# Editing a minibinder against quercetin 2,3-dioxygenase

The target is quercetin 2,3-dioxygenase from Bacteroidota.

Target sequence: MKTLRSIAYKGKSDYVNMGGNLIRQPLPTQEIDQVDPFLLLHHYKYDVGPYSPGLSLSPHPHRGFEPVTFLFQGEQLHRDSLGNEGNLQAGDVQWMTAGSGIIHDEGPTKDFVGTMEGIQLWVNLPKEFKMTTPKYQDVKADNMPIIPVENGKGSIKVVAGILNGQKGPTSTFTEINAFLVNLESDGKTTLPIPTHHEVLVYLLDGETRVNDAQTLKSDKIQFVTFHKDGEAIALEANQNSRLLILSGEPIEEEVSSWGPYVMNTQTEIMEALRDYQQGKMGHLY

Starting binder: MPLQYYLIRHKGKFIFLSRENLFRVMRIILKHDVDPDDIDELLERVFARIDRKRRSSDDSSSSSSSDVSSDEVFRFFMKILQEIIRRKRRRRR

Computed backbone of the complex, before any changes:
């Protein structure tokens, strides 16, 4: 494989309290605001009991970006102001383009009992697409290419982008790779990365060396970013490991972000607030 | 999707507000027609107050709760926002 990228930053996730549960937040942290075009990464894992209220969101708006859900455990319902209803099973991905504005609600399906585990990822849109017509992509696990790693001790699911000529099922507005990597102990792989992409490697769990230089481990260094000085990254697991690899074409535009709205300017944030209050992002009853 | 706390980003930094408090701040901004320059001032002053609090906390705090609480962030927002609104009313008269 080609030249390996050098590591630019390495860190431990911040944590946020969400209804009494601590949620990992590797992006943003106090040190790293974004890995353009990626703005936010929450990795949550919590239990839903038969009489527990669970974690349930009220209907809320979004504009200007794409909120993405990777579901690893559990079952989740989505409803939105466009009339979509989605049911995510373990392994599925919900790739929603908020664009000009959408209201949605989501949470565990009724009567679900068990563990909910997932990642919420925010992918920014360039200015020219921030007001695009909203859409919802129900990305089923069965449609994702699964590529065995070079030494046979693991696999890579292609959620978006291209790996070894295999294209993931997700349509994106800019070049995005999103790979779910499962490595068994001693599993190893070298992933080609377009030289102009920003790259984030996040360890969900396990222990894996990156570029034979930095070991990622739960409760230690959990993620790394890279300089644009190479064509690939190398992974070698010390233990069974799950990782999310993100790369994308940088947008390089100003970000004005207020809660559910991600625009370029404060004026555009105010327009989003006004439009929401005036019912221009639809309704969800 | 765990959106009980929302981010506000400004110049490479971020803060958290509860969903309820964020929408309260946003509604007040709309009600009083606060312009973008005043919103930038609001954010600069809120972030400056938080930075001072974090530095003070680091010097004296023990381990896990070095950050500024969402309720404290909201109080900073409201205090500064009210000052800006009051200033705008005087200028109009």
């Amino acid at each position: 494989m080609k030249t390996l990228r050098s590591i630019a930053y390495k860190g431990k996730s911040d944590y946020v309290n969400m209804g009494g549960n601590l949620i990992r937040q590797p992006l943003p942290t106090q040190e790293i605001d974004q890995v353009d075009p990626f703005l936010l990464l929450h990795h949550y894992k919590y239990d839903v009991g038969p009489y527990s209220p669970g974690l349930s969101l009220s209907p809320h708006p979004h504009r200007g970006f794409e909120p993405v859900t990777f579901l690893f455990q559990g079952e989740q319902l989505h409803r939105d102001s466009l009339g979509n209803e989605g049911n995510l099973q373990a392994g599925d991905v919900q790739w929603m383009t908020a664009g000009s504005g959408i209201i949605h609600d989501e949470g565990p399906t009724k009567d679900f009992v068990g563990t909910m585990e997932g990642i919420q990822l925010w992918v920014n849109l360039p200015k020219e697409f921030k007001m695009t017509t909203p859409k919802y992509q129900d990305v089923k696990a069965d449609n994702m290419p699964i590529i065995p790693v070079e030494n046979g001790k693991g696999s890579i699911k292609v959620v978006a982008g291209i790996l070894n000529g295999q294209k993931g099922p997700t349509s994106t507005f800019t070049e995005i790779n999103a790979f779910l990597v499962n490595l068994e102990s001693d599993g190893k792989t070298t992933l080609p990365i377009p030289t102009h992409h920003e790259v984030l490697v996040y360890l969900l769990d396990g222990e894996t060396r990156v570029n034979d230089a930095q070991t990622l481990k739960s409760d230690k260094i959990q993620f790394v970013t890279f300089h644009k000085d190479g064509e690939a990254i190398a992974l070698e697991a010390n233990q069974n490991s799950r990782l999310l690899i993100l790369s994308g074409e940088p947008i390089e535009e100003e970000v004005s972000s207020w809660g559910p709205y991600v625009m370029n300017t404060q004026t555009e944030i105010m327009e989003a607030l006004r439009d929401y209050q005036q019912g221009k992002m639809g309704h969800l009853y | 999707m765990p959106l009980q706390y929302y981010l506000i980003r400004h110049k490479g930094k971020f803060i958290f507000l509860s969903r309820e408090n964020l929408f309260r701040v946003m509604r007040i901004i709309l009600k009083h027609d606060v312009d973008p320059d005043d919103i930038d001032e609001l954010l600069e002053r809120v972030f400056a107050r938080i930075d001072r609090k974090r530095r003070s906390s680091d010097d004296s705090s023990s381990s896990s709760s070095s950050d500024v609480s969402s309720d404290e962030v909201f109080r900073f927002f409201m205090k500064i926002l009210q000052e800006i609104i009051r200033r705008k009313r005087r200028r109009r008269r």

All structures and effects described here are computed predictions rather than measurements.

## Round 1: Met1Gly

Met1Gly is predicted to have little effect on binding. At the binder's N-terminus, methionine rests against target Glu106 and Gln120 and hydrogen-bonds to Glu106 through its backbone. Glycine gives up the side-chain contacts but keeps that bond, so the methionine side chain seems dispensable. The starting binder remains the best design so far.

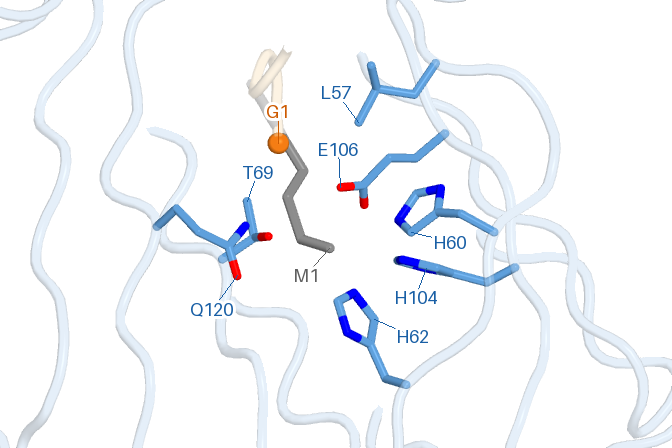
Met1Gly near target Glu106 and Gln120, with the old side chain in gray, the new one in orange and target residues in blue. Dashes in these pictures mark polar contacts in a single prediction; the description keeps to bonds found in a majority of the models.

## Round 2: Leu3Gly and Phe23Asp

Against the target, the Leu3Gly/Phe23Asp form is predicted to perform on a par with the best design so far. Leu3, in the binder's N-terminal loop, only grazes target Met18, Leu57 and Trp122, while position 23 in the first helix has no consistent contact as either residue. There is probably little to lose at either site in this design. Neither edit is kept.

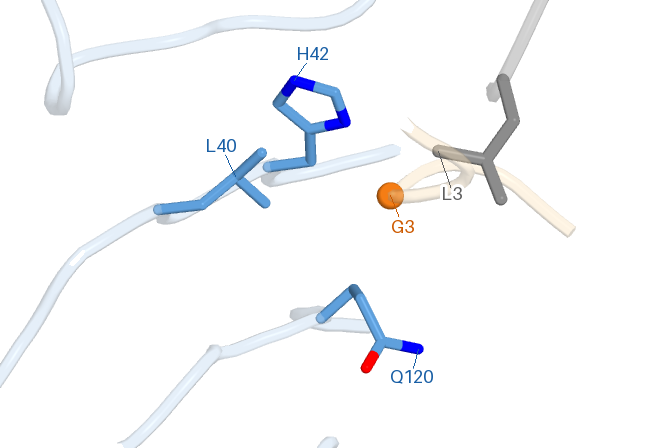
Leu3Gly near target Leu40, His42 and Gln120, with the old binder overlaid on the new pose.

## Round 3: Pro36Ile

In the binder's second helix, Pro36Ile leaves predicted binding about as it is. Isoleucine settles against target Gln266 and Thr267, which proline only brushes. However, binder Ile39 loses its contact with Gln266, so the packing may just be redistributed. Proline stays.

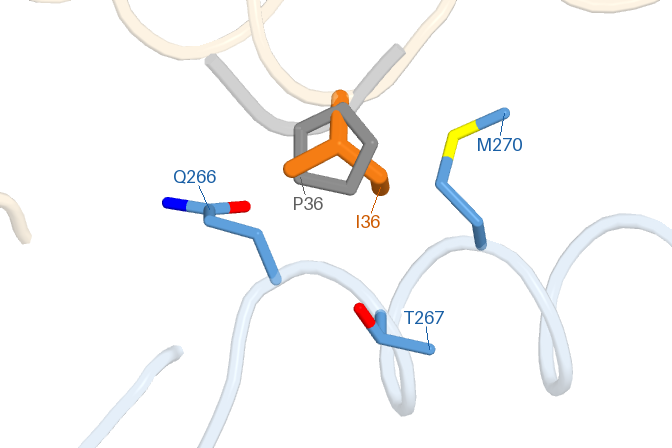
Pro36Ile beside target Gln266, Thr267 and Met270.

## Round 4: Leu43His

Leu43His greatly weakens predicted binding. Leu43 in the binder's second helix is part of a hydrophobic cluster around target Trp258. With histidine, the binder cannot be placed reliably, so there are no new contacts to interpret. A plausible reason is that a polar ring fits poorly in this greasy environment. Leucine is retained.

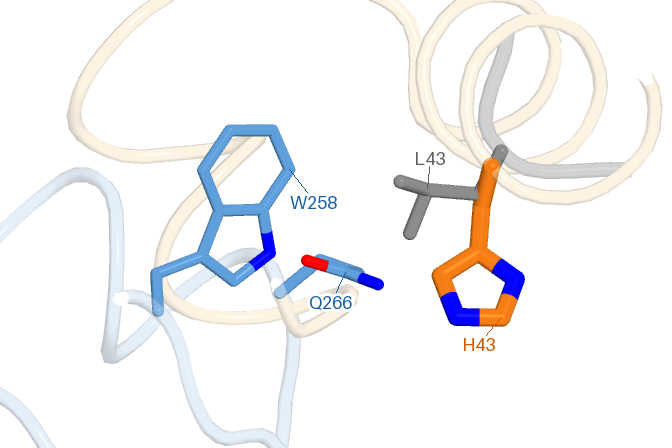
Leu43His near target Trp258 and Gln266, with the variant overlaid on the earlier design's pose.

## Round 5: Lys13Glu and Asp40Arg

The Lys13Glu/Asp40Arg form is expected to bind worse than the best design so far. Lys13, on the binder's second strand, lightly touches target Asp33, whereas glutamate does not and could be repelled by it. In the second helix, Asp40 hydrogen-bonds to target Gln266, and arginine finds no lasting partner. Either charge reversal could be responsible, and both are dropped.

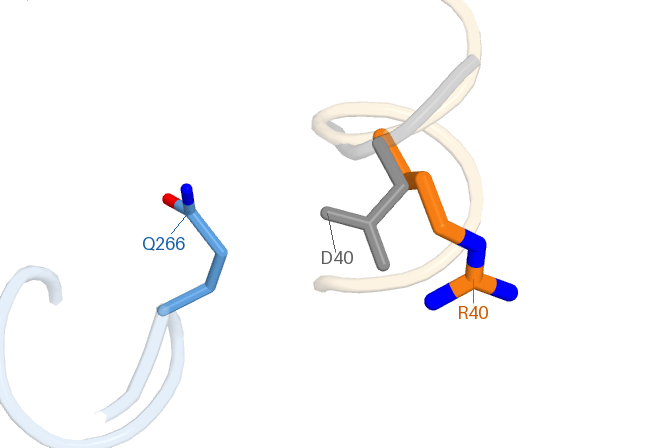
Asp40Arg beside target Gln266.

## Round 6: Tyr6Trp

On the binder's first strand, Tyr6Trp strengthens predicted binding. Tyrosine lies against target Gly259 and Pro260, and tryptophan keeps those contacts while also reaching target His60. The larger indole ring probably fills the space between these residues more completely. This variant becomes the best design so far, and the following rounds all carry Trp6.

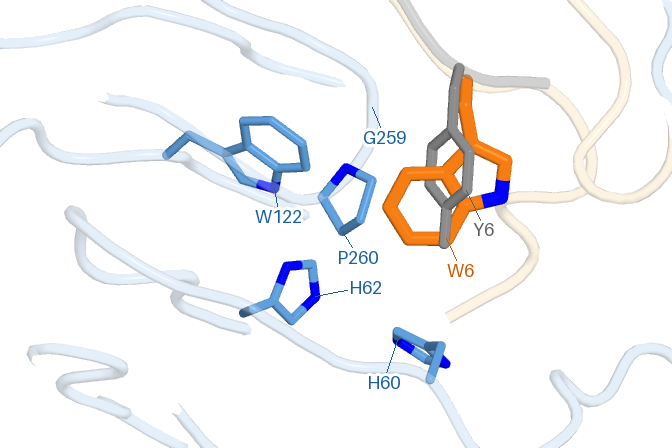
Tyr6Trp among target His60, His62, Trp122, Gly259 and Pro260.

## Round 7: Phe77Leu

Phe77Leu makes little difference to modelled binding. Phe77, in the binder's third helix, just reaches target Trp258, and the smaller leucine loses that contact. Binder Val25 now meets Trp258, which may compensate for an already marginal interaction. The edit is not carried forward.

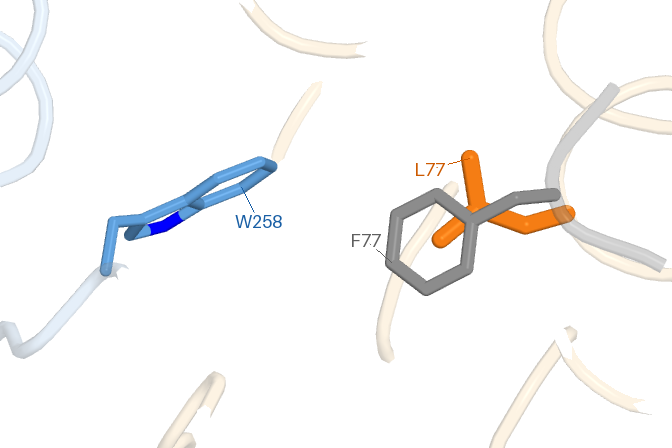
Phe77Leu near target Trp258.

## Round 8: Met1His and Leu22Tyr

Against the target, the Met1His/Leu22Tyr form is predicted to do worse than the best design so far. The binder's N-terminal residue leaves target Gln120 and only skims Met18, Asn21 and Tyr46. In the first helix, Tyr22 keeps leucine's contact with target Trp258, hydrogen-bonds to its backbone and reaches Gly259 and Pro260, while binder Met26 loses target Tyr261.

Since glycine is tolerated at position 1, crowding by tyrosine is a reasonable suspicion, but neither edit is tested alone. Both are discarded.

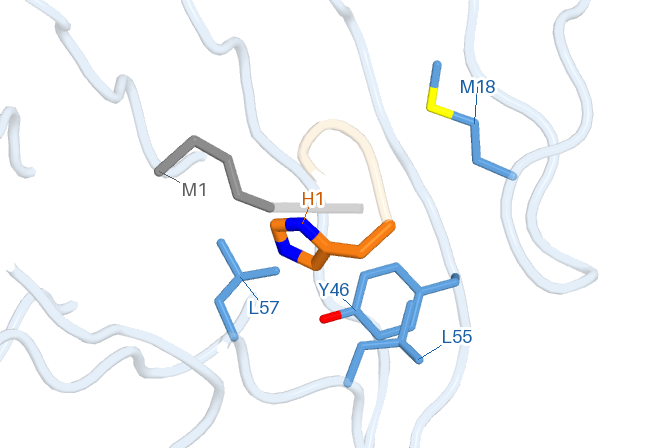
Met1His near target Met18, Tyr46, Leu55 and Leu57, with the old binder overlaid on the new pose.

## Round 9: Arg19Phe

In the binder's first helix, Arg19Phe sharply weakens predicted binding. Arginine hydrogen-bonds to the backbone of target Ser58 and Pro59. Phenylalanine rests against target His60 but has no side-chain donor to offer those backbone groups. This loop appears to need a polar partner, and ring packing is a poor substitute. Arginine stays.

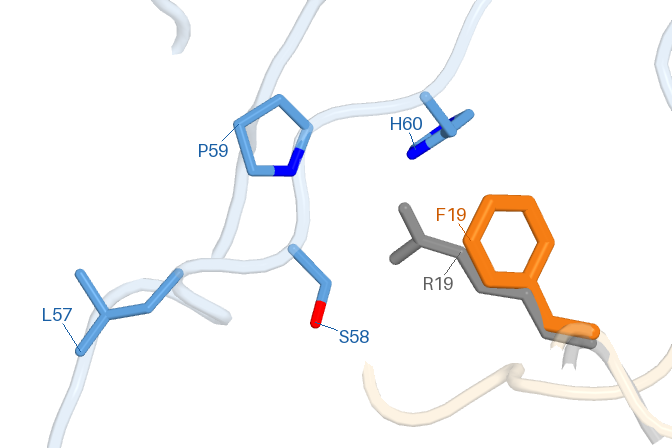
Arg19Phe beside target Leu57, Ser58, Pro59 and His60.

## Round 10: Arg9Phe and Ser65Asn

Together, Arg9Phe and Ser65Asn weaken predicted binding. Arg9, on the binder's first strand, forms a salt bridge with target Asp33 and hydrogen-bonds to the backbone of Asp33 and Leu39. Phenylalanine loses these interactions, although it lies against target Asp33, Val255 and Ser257 and keeps the backbone pairing with Ser257.

Asn65, in a binder loop, gains a hydrogen bond to target Gln30 that serine lacks. Losing the arginine network is the likelier cause, though the pair cannot establish that. Neither edit is kept.

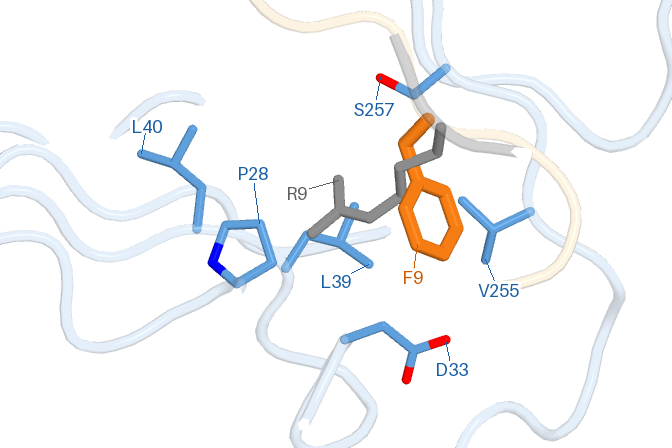
Arg9Phe near target Asp33, Leu39, Val255 and Ser257.

## Round 11: Phe14His

The Phe14His form is predicted to bind about as well as the best design so far. Phe14, on the binder's second strand, covers target Pro28 and Thr29. Histidine still contacts Pro28 and adds hydrogen bonds to target Asp33 and the Thr29 backbone. These may only offset the reduced hydrophobic packing. The edit is not adopted in this round.

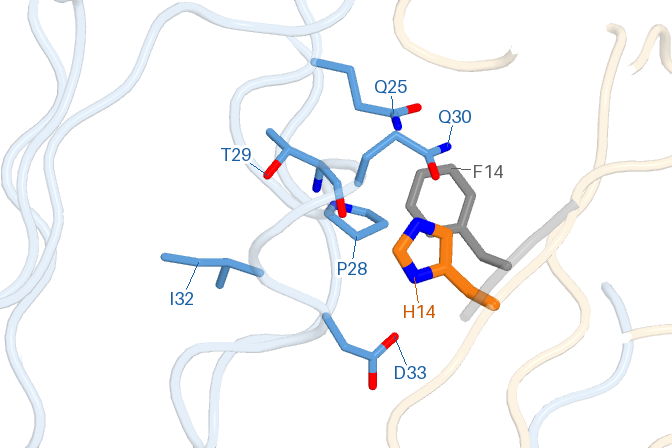
Phe14His beside target Pro28, Thr29, Gln30 and Asp33.

## Round 12: Ser65Gln

In the binder's serine-rich loop, Ser65Gln leaves computed binding essentially unchanged. Neither side chain has a stable target contact, as might be expected in a stretch that is probably flexible. Serine stays.

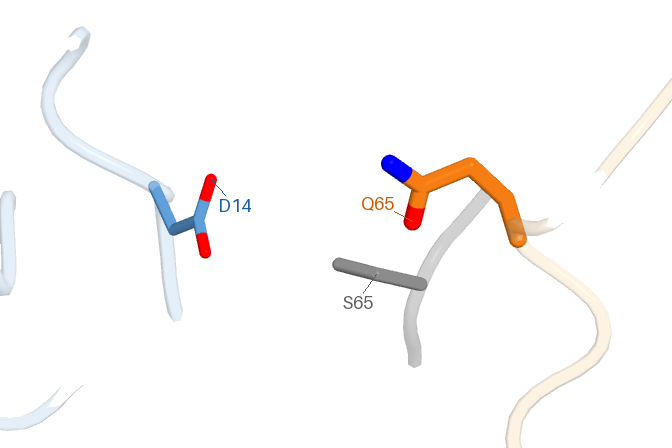
Ser65Gln shown with target Asp14.

## Round 13: Ile8Tyr and Asp40Met

Ile8Tyr with Asp40Met greatly reduces predicted binding. Ile8, on the binder's first strand, sits against target Trp258, whereas tyrosine loses that contact and only brushes Ser256, Ser257 and Gln266. Neighboring binder Arg9 also loses packing against target Leu39 and Ser257, suggesting that the bulky ring disturbs the strand.

Met40 still touches target Gln266, but without aspartate's hydrogen bond. Both variants that replace Asp40 fare worse, yet each contains another edit, so the blame is uncertain. The pair is dropped.

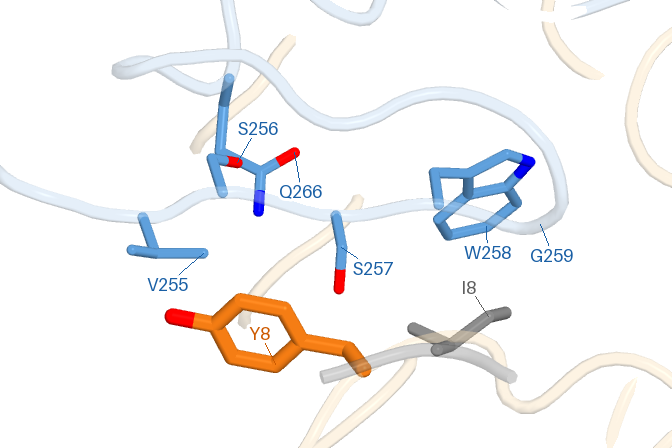
Ile8Tyr near target Ser256, Ser257, Trp258 and Gln266.

## Round 14: Gly12Ser

Against the target, the Gly12Ser form is predicted to perform far worse than the best design so far. Gly12 lies in the turn between the binder's strands and only grazes target Asp33, and the serine variant has no dependable pose. So slight a contact does not explain the result. The turn may need backbone angles that glycine adopts most easily. Glycine is retained.

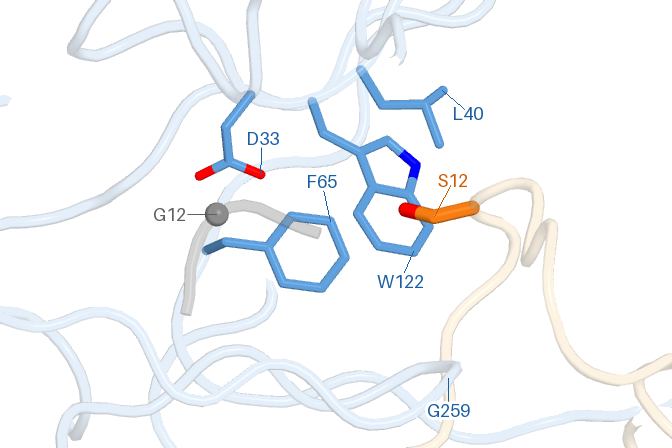
Gly12Ser with target residues including Asp33 and Leu40, the variant overlaid on the earlier design's pose.

## Round 15: Leu3Ile and Leu42Ile

In the binder's N-terminal loop and second helix, Leu3Ile and Leu42Ile leave predicted binding much the same. Leu3 now lies against target His42, and isoleucine trades that for a faint contact with Met18. Position 42 of the binder has no persistent target contact either way. Position 3 again looks tolerant, and neither edit is kept.

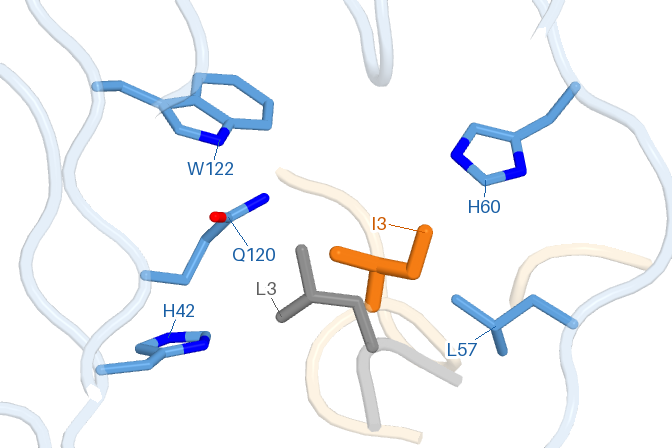
Leu3Ile near target His42, Leu57, His60, Gln120 and Trp122.

## Round 16: Phe14His and Val34Leu

Phe14His with Val34Leu improves predicted binding. Binder His14 covers target Pro28 and Thr29 much as phenylalanine does, without the hydrogen bonds of round 11. In the loop after the first helix, Val34 lightly touches target Met270, while leucine has no regular target contact.

Elsewhere, binder Phe23 gains contacts with target Tyr261 and Leu273, while binder Leu22 loses Trp258 and Ile39 loses Met270. This may reflect a small shift in how the helices sit. Phe14His alone is roughly neutral, which points to Val34Leu or the combination, but Val34Leu is never tested separately. Both edits are kept.

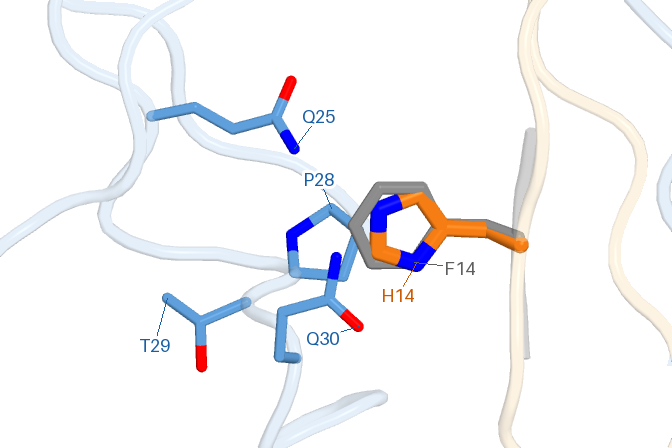
Phe14His beside target Gln25, Pro28, Thr29 and Gln30.

## The resulting design

The best design overall carries Tyr6Trp, Phe14His and Val34Leu. Its interface is modelled with confidence, and it is predicted to bind better than the starting binder.

Final sequence: MPLQYWLIRHKGKHIFLSRENLFRVMRIILKHDLDPDDIDELLERVFARIDRKRRSSDDSSSSSSSDVSSDEVFRFFMKILQEIIRRKRRRRR

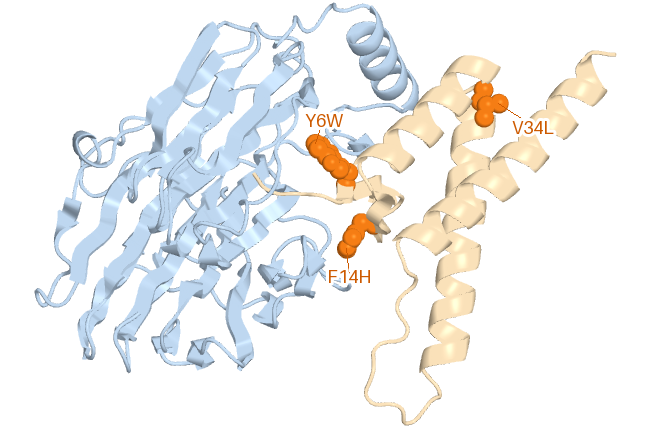
The whole complex, with the target in pale blue, the binder in pale orange and side chains that differ from the start as orange spheres.

## What this target wants from a binder

The predictions favor a binder strand whose backbone pairs with target Ser257 and Gly259, here through Arg9 and Leu7. On that strand, position 6 prefers a large aromatic: Trp6 ends up against target His60, His62, Gly259 and Pro260.

Around target Trp258, the models favor aliphatic side chains at binder positions 8, 26, 29 and 43. Binder Phe23, Met26 and Leu30 extend this hydrophobic surface toward target Leu273, although their individual contributions are not isolated.

Arginine is favored at binder position 19, where it hydrogen-bonds to target Ser58 and Pro59. With less certainty, the predictions also favor Arg9 opposite target Asp33 and Asp40 near target Gln266. Position 14 accepts either phenylalanine or histidine over target Pro28, and histidine is best when paired with Leu34.

The clearest things to avoid are histidine at binder position 43, phenylalanine at 19 and serine in place of the turn's Gly12. Tyrosine at 8 or 22 is also suspect, on evidence from paired edits. Binder positions 1, 3, 36, 42, 65 and 77 each tolerate at least one substitution with no clear predicted gain.